# Editing a minibinder against a Mesorhizobium DUF6950 protein

The target was a DUF6950 domain-containing protein from Mesorhizobium.

Target sequence: MAAVPLIQGRQLDHWIEAYGAKPWAWSHVDCCMALADWSIALGSEDPAVDLRGSYADEPQCHAVMAAAGGLVPFGQRLVRVGWRRAEMPSEGCVAVIGSATEATRQWGAIRHEGKWKVRMDEGFVAFTAAPLAIWDF

Starting binder: SKHEEIARELEEIREKHKELRKQGMTREQSDKLFDELMKVIRRAAVVGYEINFGEIQPIFDYEPQQ

Predicted complex (target, then binder):
Amino acid sequence: MAAVPLIQGRQLDHWIEAYGAKPWAWSHVDCCMALADWSIALGSEDPAVDLRGSYADEPQCHAVMAAAGGLVPFGQRLVRVGWRRAEMPSEGCVAVIGSATEATRQWGAIRHEGKWKVRMDEGFVAFTAAPLAIWDF
Amino acid sequence: SKHEEIARELEEIREKHKELRKQGMTREQSDKLFDELMKVIRRAAVVGYEINFGEIQPIFDYEPQQ
């Protein structure tokens, strides 16, 4: 049991490096799909299978986000595949950060090296932030 | 340095935000400033600059004065 967090941490280091190097692709490799893809890397089914290919640019992504009421509902998809809502961050957990009131000014983030890492179009950006919601696996 | 450029641009955006709030910032002004901020944030990934969300959070939370 104690070795599992160490192994997961080394898996995360490698995964962040590899995923950050991927070309950006709306609804396939973006800040939200990074959460789904990390979940799959941990052994889950795809929590976002129905959303892949459903938006091709920023306005379409914003329309999906607005229709859902922001990214916390996207994060709740992770519960379907084994994640649980959490109160405290831990290495490898995921979160939604950003505005509590502006649904399209939110991002999915992965906890790595004590920071919130967000997949932007050039790679991961590190944030120190108080998240709106956290899930751990 | 590239990190100093990012830090300077963030400070300029924070100062512009303060000025707009004094004037009663409109939704249009908020959206434009947010777009400017996002361009800086995206470049942060390229140079490995860590973003302190607390310093820019008010720019994300458009809340008109009561």
């Amino acid at each position: 049991m104690a070795a599992v967090p160490l192994i997961q941490g080394r898996q995360l280091d490698h995964w962040i490096e590899a995923y950050g190097a991927k070309p950006w692709a709306w609804s396939h490799v973006d800040c939200c799909m990074a959460l789904a893809d990390w979940s799959i890397a941990l052994g889950s089914e795809d929590p976002a299978v129905d959303l892949r290919g459903s938006y091709a640019d920023e306005p379409q992504c914003h329309a999906v986000m607005a229709a859902a009421g922001g990214l916390v509902p996207f994060g709740q998809r992770l519960v379907r595949v084994g994640w649980r809502r959490a109160e405290m961050p831990s290495e490898g957990c995921v979160a939604v950060i950003g505005s509590a009131t502006e649904a399209t000014r939110q991002w999915g983030a992965i906890r790595h090296e004590g920071k919130w890492k967000v997949r932007m179009d050039e790679g991961f950006v590190a944030f120190t932030a108080a998240p709106l919601a956290i899930w751990d696996f | 340095s590239k990190h100093e450029e990012i830090a300077r641009e963030l400070e300029e955006i924070r100062e512009k935000h303060k000025e707009l709030r004094k004037q009663g910032m409109t939704r249009e002004q908020s959206d434009k400033l947010f777009d400017e901020l996002m361009k800086v944030i995206r470049r942060a990934a390229v140079v490995g600059y860590e973003i302190n969300f607390g310093e820019i959070q008010p720019i994300f939370d458009y809340e008109p004065q009561q």

All structures and outcomes here reflect how a prediction model saw the interface, and none was measured at the bench.

## S30D

S30D, in the binder's second helix, left predicted binding about the same. A hydrogen bond to target R105 became a salt bridge, but binder D31 already paired with that arginine, so another carboxylate may have added little. S30 stayed.

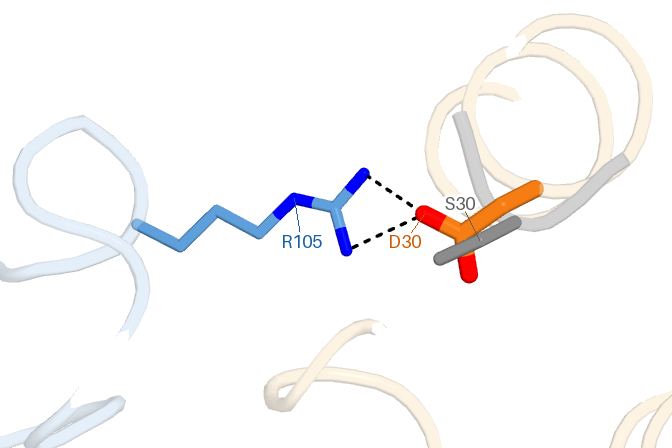
S30D beside target R105, with the old side chain in gray, the new one in orange and target residues in blue. The close-ups each come from a single predicted structure, whose polar contacts are dashed; a bond that most other predictions lack is treated as absent in the text.

## A45Y

The A45Y variant was predicted to bind far worse. In helix 2, alanine had rested against target E122 and G123. Tyrosine hydrogen-bonded to their backbone and also reached F124 and V125, but binder M38, R42 and V46 lost their packing against target M120, D121 and E122. The bulky ring probably kept the rest of the helix from seating.

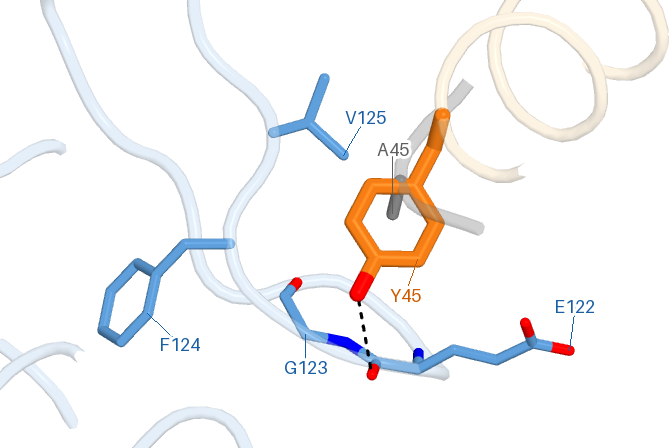
A45Y with target E122, G123, F124 and V125.

## I51T

I51T, in the loop between helices 2 and 3, gave a poorer predicted binder. Isoleucine had leaned on target F127 while its backbone paired with those of A126 and T128. Threonine still met F127, but the hydrogen bonds disappeared, suggesting that a smaller, more polar side chain anchored the loop less well.

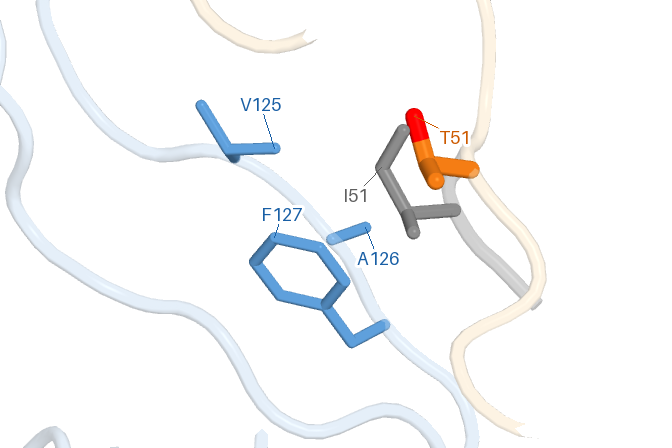
I51T near target V125, A126 and F127.

## I51H

Histidine at the same position also came out behind in the prediction. It made no lasting target contact, the binder shifted, and binder F53 lost its hold on target G98, T128 and A129. A polar ring seemed a poor substitute for isoleucine on this hydrophobic patch.

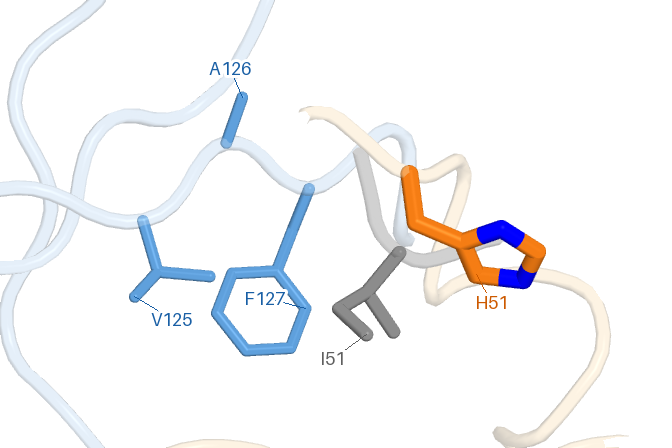
I51H alongside target V125, A126 and F127.

## I51F, F60Y and D61P

Combining I51F with F60Y in helix 3 and D61P just beyond it made predicted binding much worse. The original residues had engaged the target's A126–T128 stretch, R105, W107 and S99. The model could not place this variant reliably, so there were no new contacts to interpret, and no single edit could be blamed.

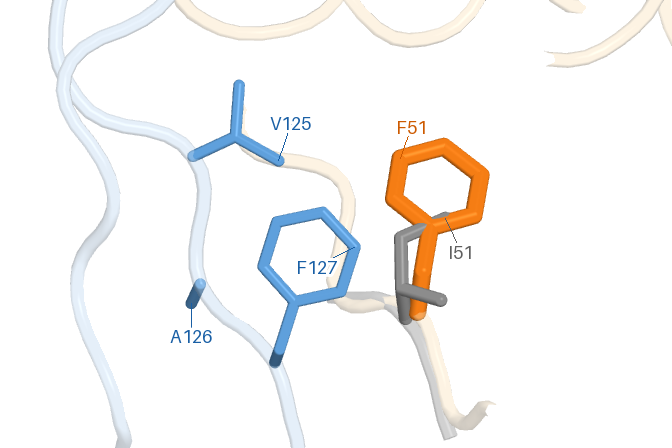
The I51F edit with target V125, A126 and F127.

## Y49A

With the loop edit Y49A, the design was predicted to bind worse. Tyrosine and alanine both merely grazed target V125 and A126, so the contacts did not explain the loss. The ring may have supported the binder's own loop.

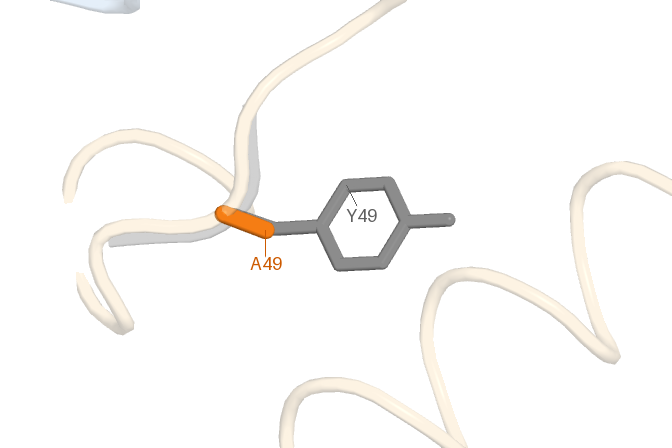
Y49A, with no target residue near enough to be drawn.

## N52G

N52G, in the same loop, fell far behind in the prediction. Either residue only brushed target T128, and binder A45 moved its packing from target E122 to V125, little to account for so large a drop. Glycine may have loosened the backbone between binder I51 and F53, both of which hydrogen-bonded to the target.

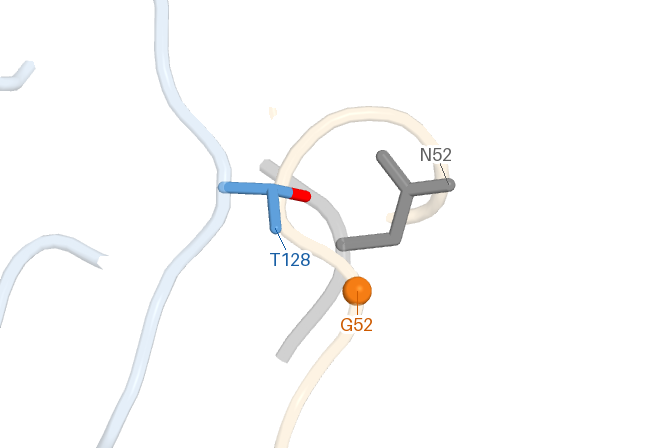
N52G next to target T128.

## E63Q

E63Q, in the binder's C-terminal tail, produced a better predicted binder. Neither residue held a stable contact with the target. Elsewhere, binder I41 moved from target F127 to W107, binder F34 left W107, and binder F60 exchanged its backbone hydrogen bond to target R105 for packing. Removing a negative charge may have helped, though the contacts offered no clear cause. This became the best design so far, and E63Q was carried forward.

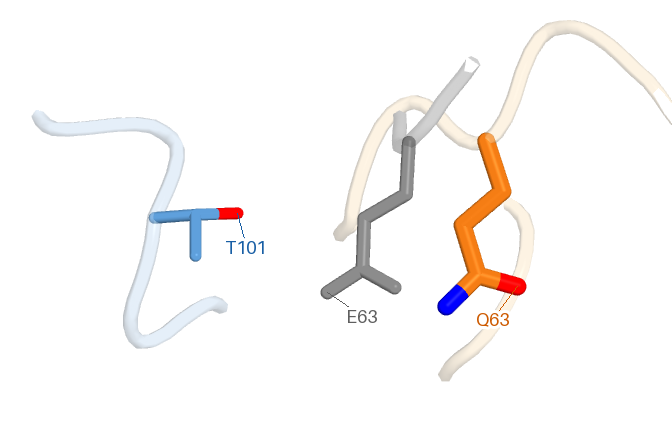
E63Q with target T101.

## R42K

The prediction was essentially unchanged by R42K in helix 2. In the best design so far, R42 lay against target D121 and formed a salt bridge with it. Lysine did both, and binder I41 regained target F127. Either long, positive side chain apparently suited this acidic loop, and R42 was retained.

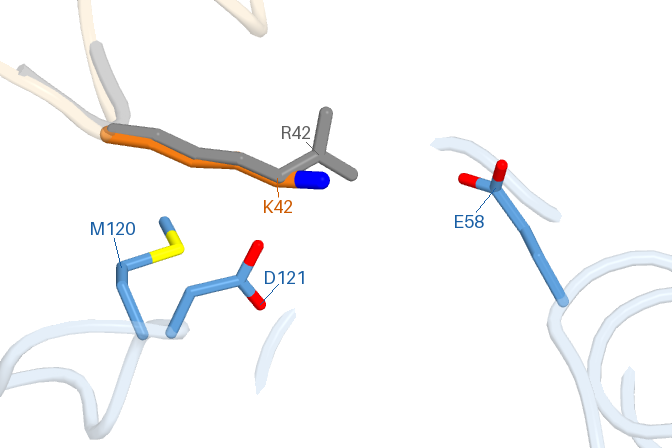
R42K among target E58, M120 and D121.

## I51Y

I51Y was predicted to bind much worse than the best design so far. Yet tyrosine preserved the packing on target F127 and the backbone bonds to A126 and T128. Contacts rearranged around binder F34, I41 and F60, with F60 losing its backbone bond to target S99. The cause was not obvious, although accommodating the larger ring may have strained the surrounding fit.

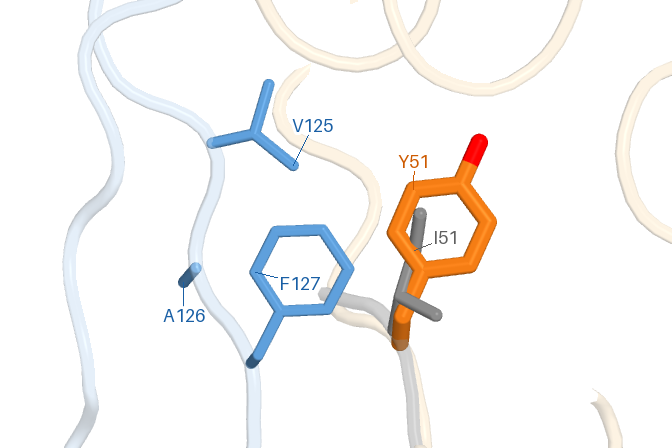
I51Y beside target V125, A126 and F127.

## A44E, D61N and Y62F

A far poorer predicted binder resulted from A44E in helix 2 together with D61N and Y62F in the tail. Previously, A44 had skimmed target V125, D61 had hydrogen-bonded to target S99 and T101, and Y62 had rested on target E102. No trustworthy arrangement of the complex emerged, and the effects of the edits could not be separated.

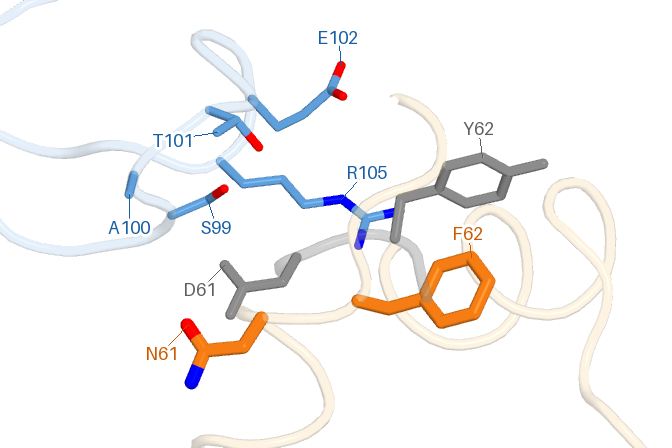
D61N and Y62F with target S99, A100, T101, E102 and R105.

## F53Y

F53Y, at the start of helix 3, came out roughly level in the prediction. Tyrosine kept the packing against target G98 and A129 and the backbone pairing with T128, and added hydrogen bonds to the backbone of G98 and S99. These perhaps only repaid the cost of taking the hydroxyl out of water. The edit was not kept.

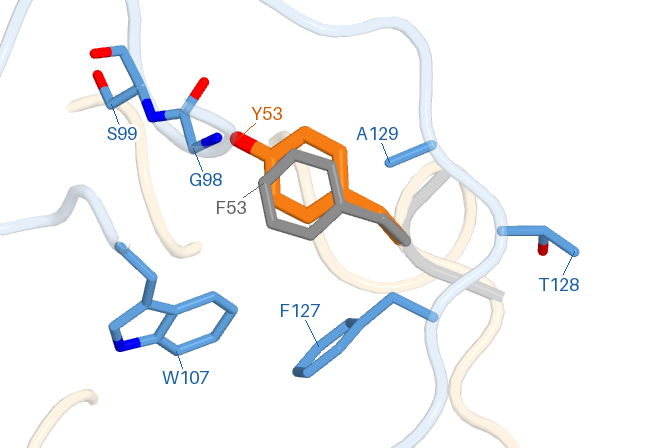
F53Y amid target G98, S99, W107 and F127–A129.

## M38R, V46A and E50Q

Predicted binding dropped sharply with M38R and V46A in helix 2 plus E50Q in the following loop. Methionine had covered target W107 and M120, whereas arginine formed a salt bridge with target E58 instead. Alanine lost valine's contact with target E122. Glutamine reduced the salt bridge with target K115 to a hydrogen bond and gave up A126. Any of these losses could have contributed.

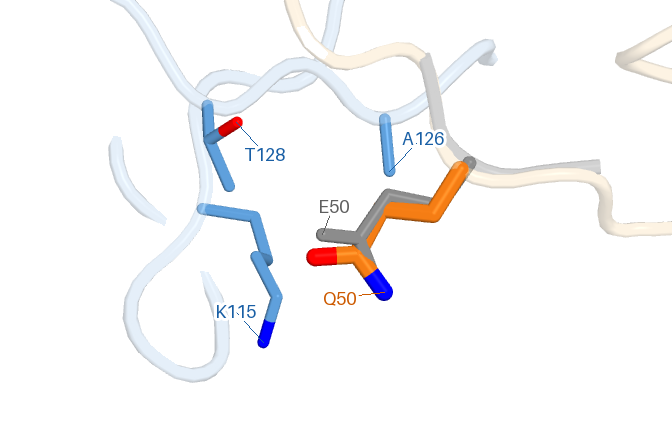
The E50Q edit with target K115, A126 and T128.

## R42Y, I51V and Q57S

The variant carrying R42Y, I51V and the helix 3 edit Q57S was predicted to bind far worse. Y42 lay against target E122, abandoning the salt bridge to D121. V51 held on to target F127 and T128 but lost the backbone bond to A126, and S57 lost glutamine's faint touch on target G98. This variant alone could not show which change mattered.

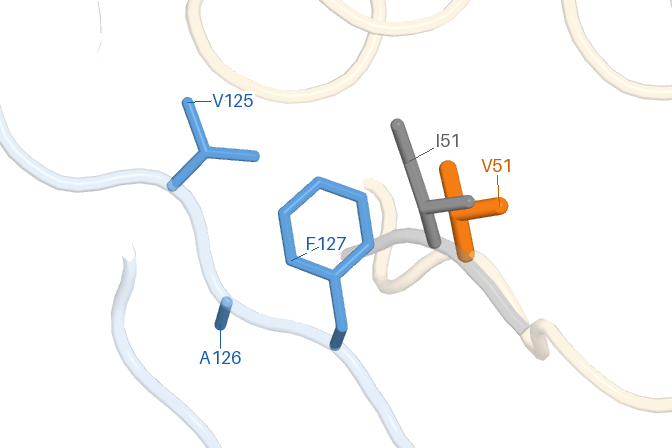
The I51V edit near target V125, A126 and F127.

## R42Y

On its own, R42Y also came out far behind in the prediction. The ring settled on target M120, the salt bridge to D121 vanished, and binder V46 lost target E122. This edit was thus sufficient for a large loss, though that did not clear I51V or Q57S. Given that lysine was tolerated, the position appeared to need a flexible, positive side chain.

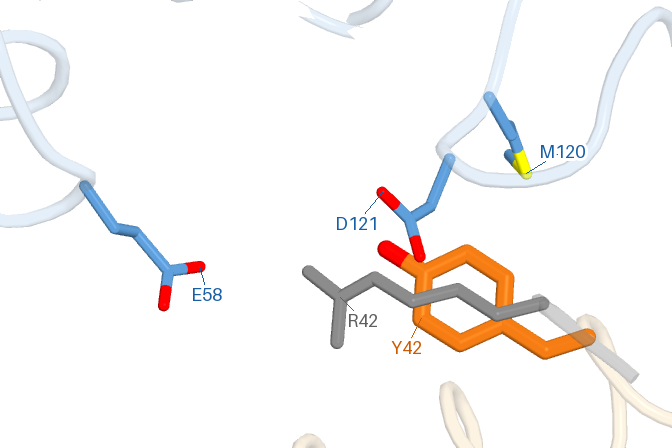
R42Y among target E58, M120 and D121.

## F53L, I59V and F60L

Together, the helix 3 edits F53L, I59V and F60L made a better predicted binder. L53 traded target G98 for the hydrophobic I97 and F127, keeping A129 and the backbone pairing with T128. V59 preserved the backbone bond to target R105. L60 stayed on target W107, packed against G98 in place of R105, and switched its backbone bond from S99 to R105.

Binder Q57 also gained a hydrogen bond to the target's G98 backbone, while binder F34 and I41 returned to target W107 and F127, respectively. Smaller aliphatic side chains may have let the helix nestle better, but the credit belonged to the set. All three joined E63Q in the best design so far.

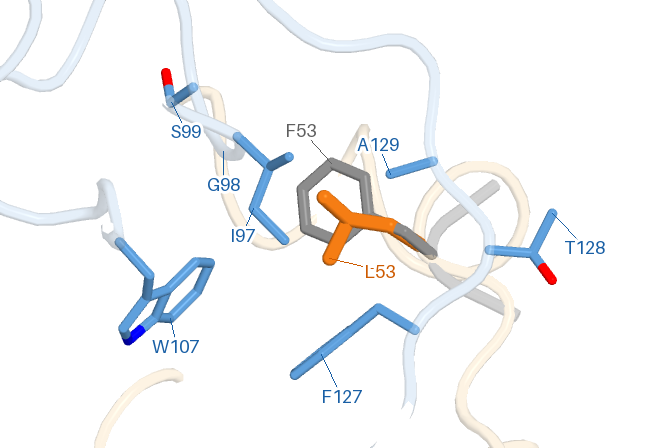
The F53L edit with target I97–S99, W107 and F127–A129.

## L53H

L53H was predicted to bind worse and was dropped. Histidine kept the contacts with target T128 and A129 but lost I97 and F127, and binder Q57 lost its bond to target G98. New contacts from binder I51, N52 and I56 evidently did not compensate. Since leucine, phenylalanine and tyrosine had all been accommodated, histidine probably offered too little hydrophobic surface.

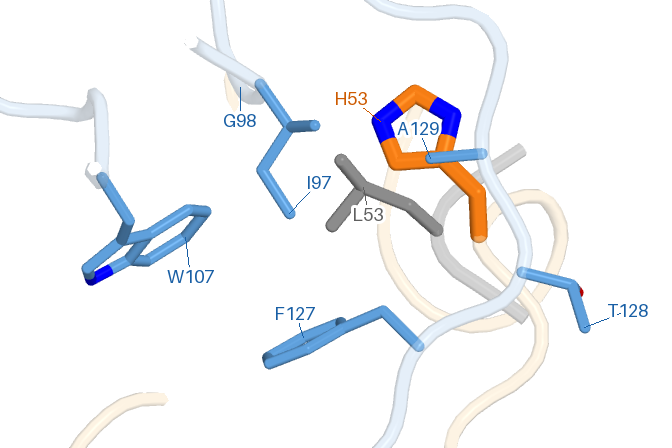
L53H with target I97, G98, W107 and F127–A129.

## The overall best design

The best design carried F53L, I59V, F60L and E63Q. It was predicted to bind far better than the starting binder, with a confidently modelled interface.

Final sequence: SKHEEIARELEEIREKHKELRKQGMTREQSDKLFDELMKVIRRAAVVGYEINLGEIQPVLDYQPQQ

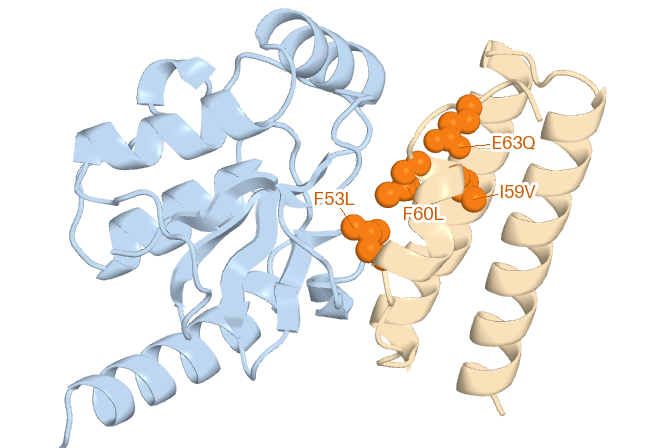
The whole final complex, with the target pale blue, the binder pale orange and side chains that differ from the start as orange spheres.

## What this target wants from a binder

The predictions favored hydrophobic cover over target I97, W107, M120, V125 and F127, supplied by binder F34, M38, I41, A45, I51, L53 and L60. They also favored backbone pairing from binder positions 51 and 53 to the target's A126–T128 stretch. Isoleucine beat every single replacement tried at 51, and leucines at 53 and 60 did well in combination with valine at 59.

Around this core, the preferred design matched charges: binder R27 with target E102, D31 with target R105, E50 with target K115, and R42 with target D121. Of these binder positions only 42 was tested alone, and there lysine served about as well as arginine. In the tail, neutral glutamine was favored over glutamate at 63.

The predictions argued against tyrosine at binder positions 42, 45 and 51, threonine at 51, and histidine at 51 or 53. They also favored keeping Y49 and N52 over trimming them to alanine and glycine, even though both hardly met the target.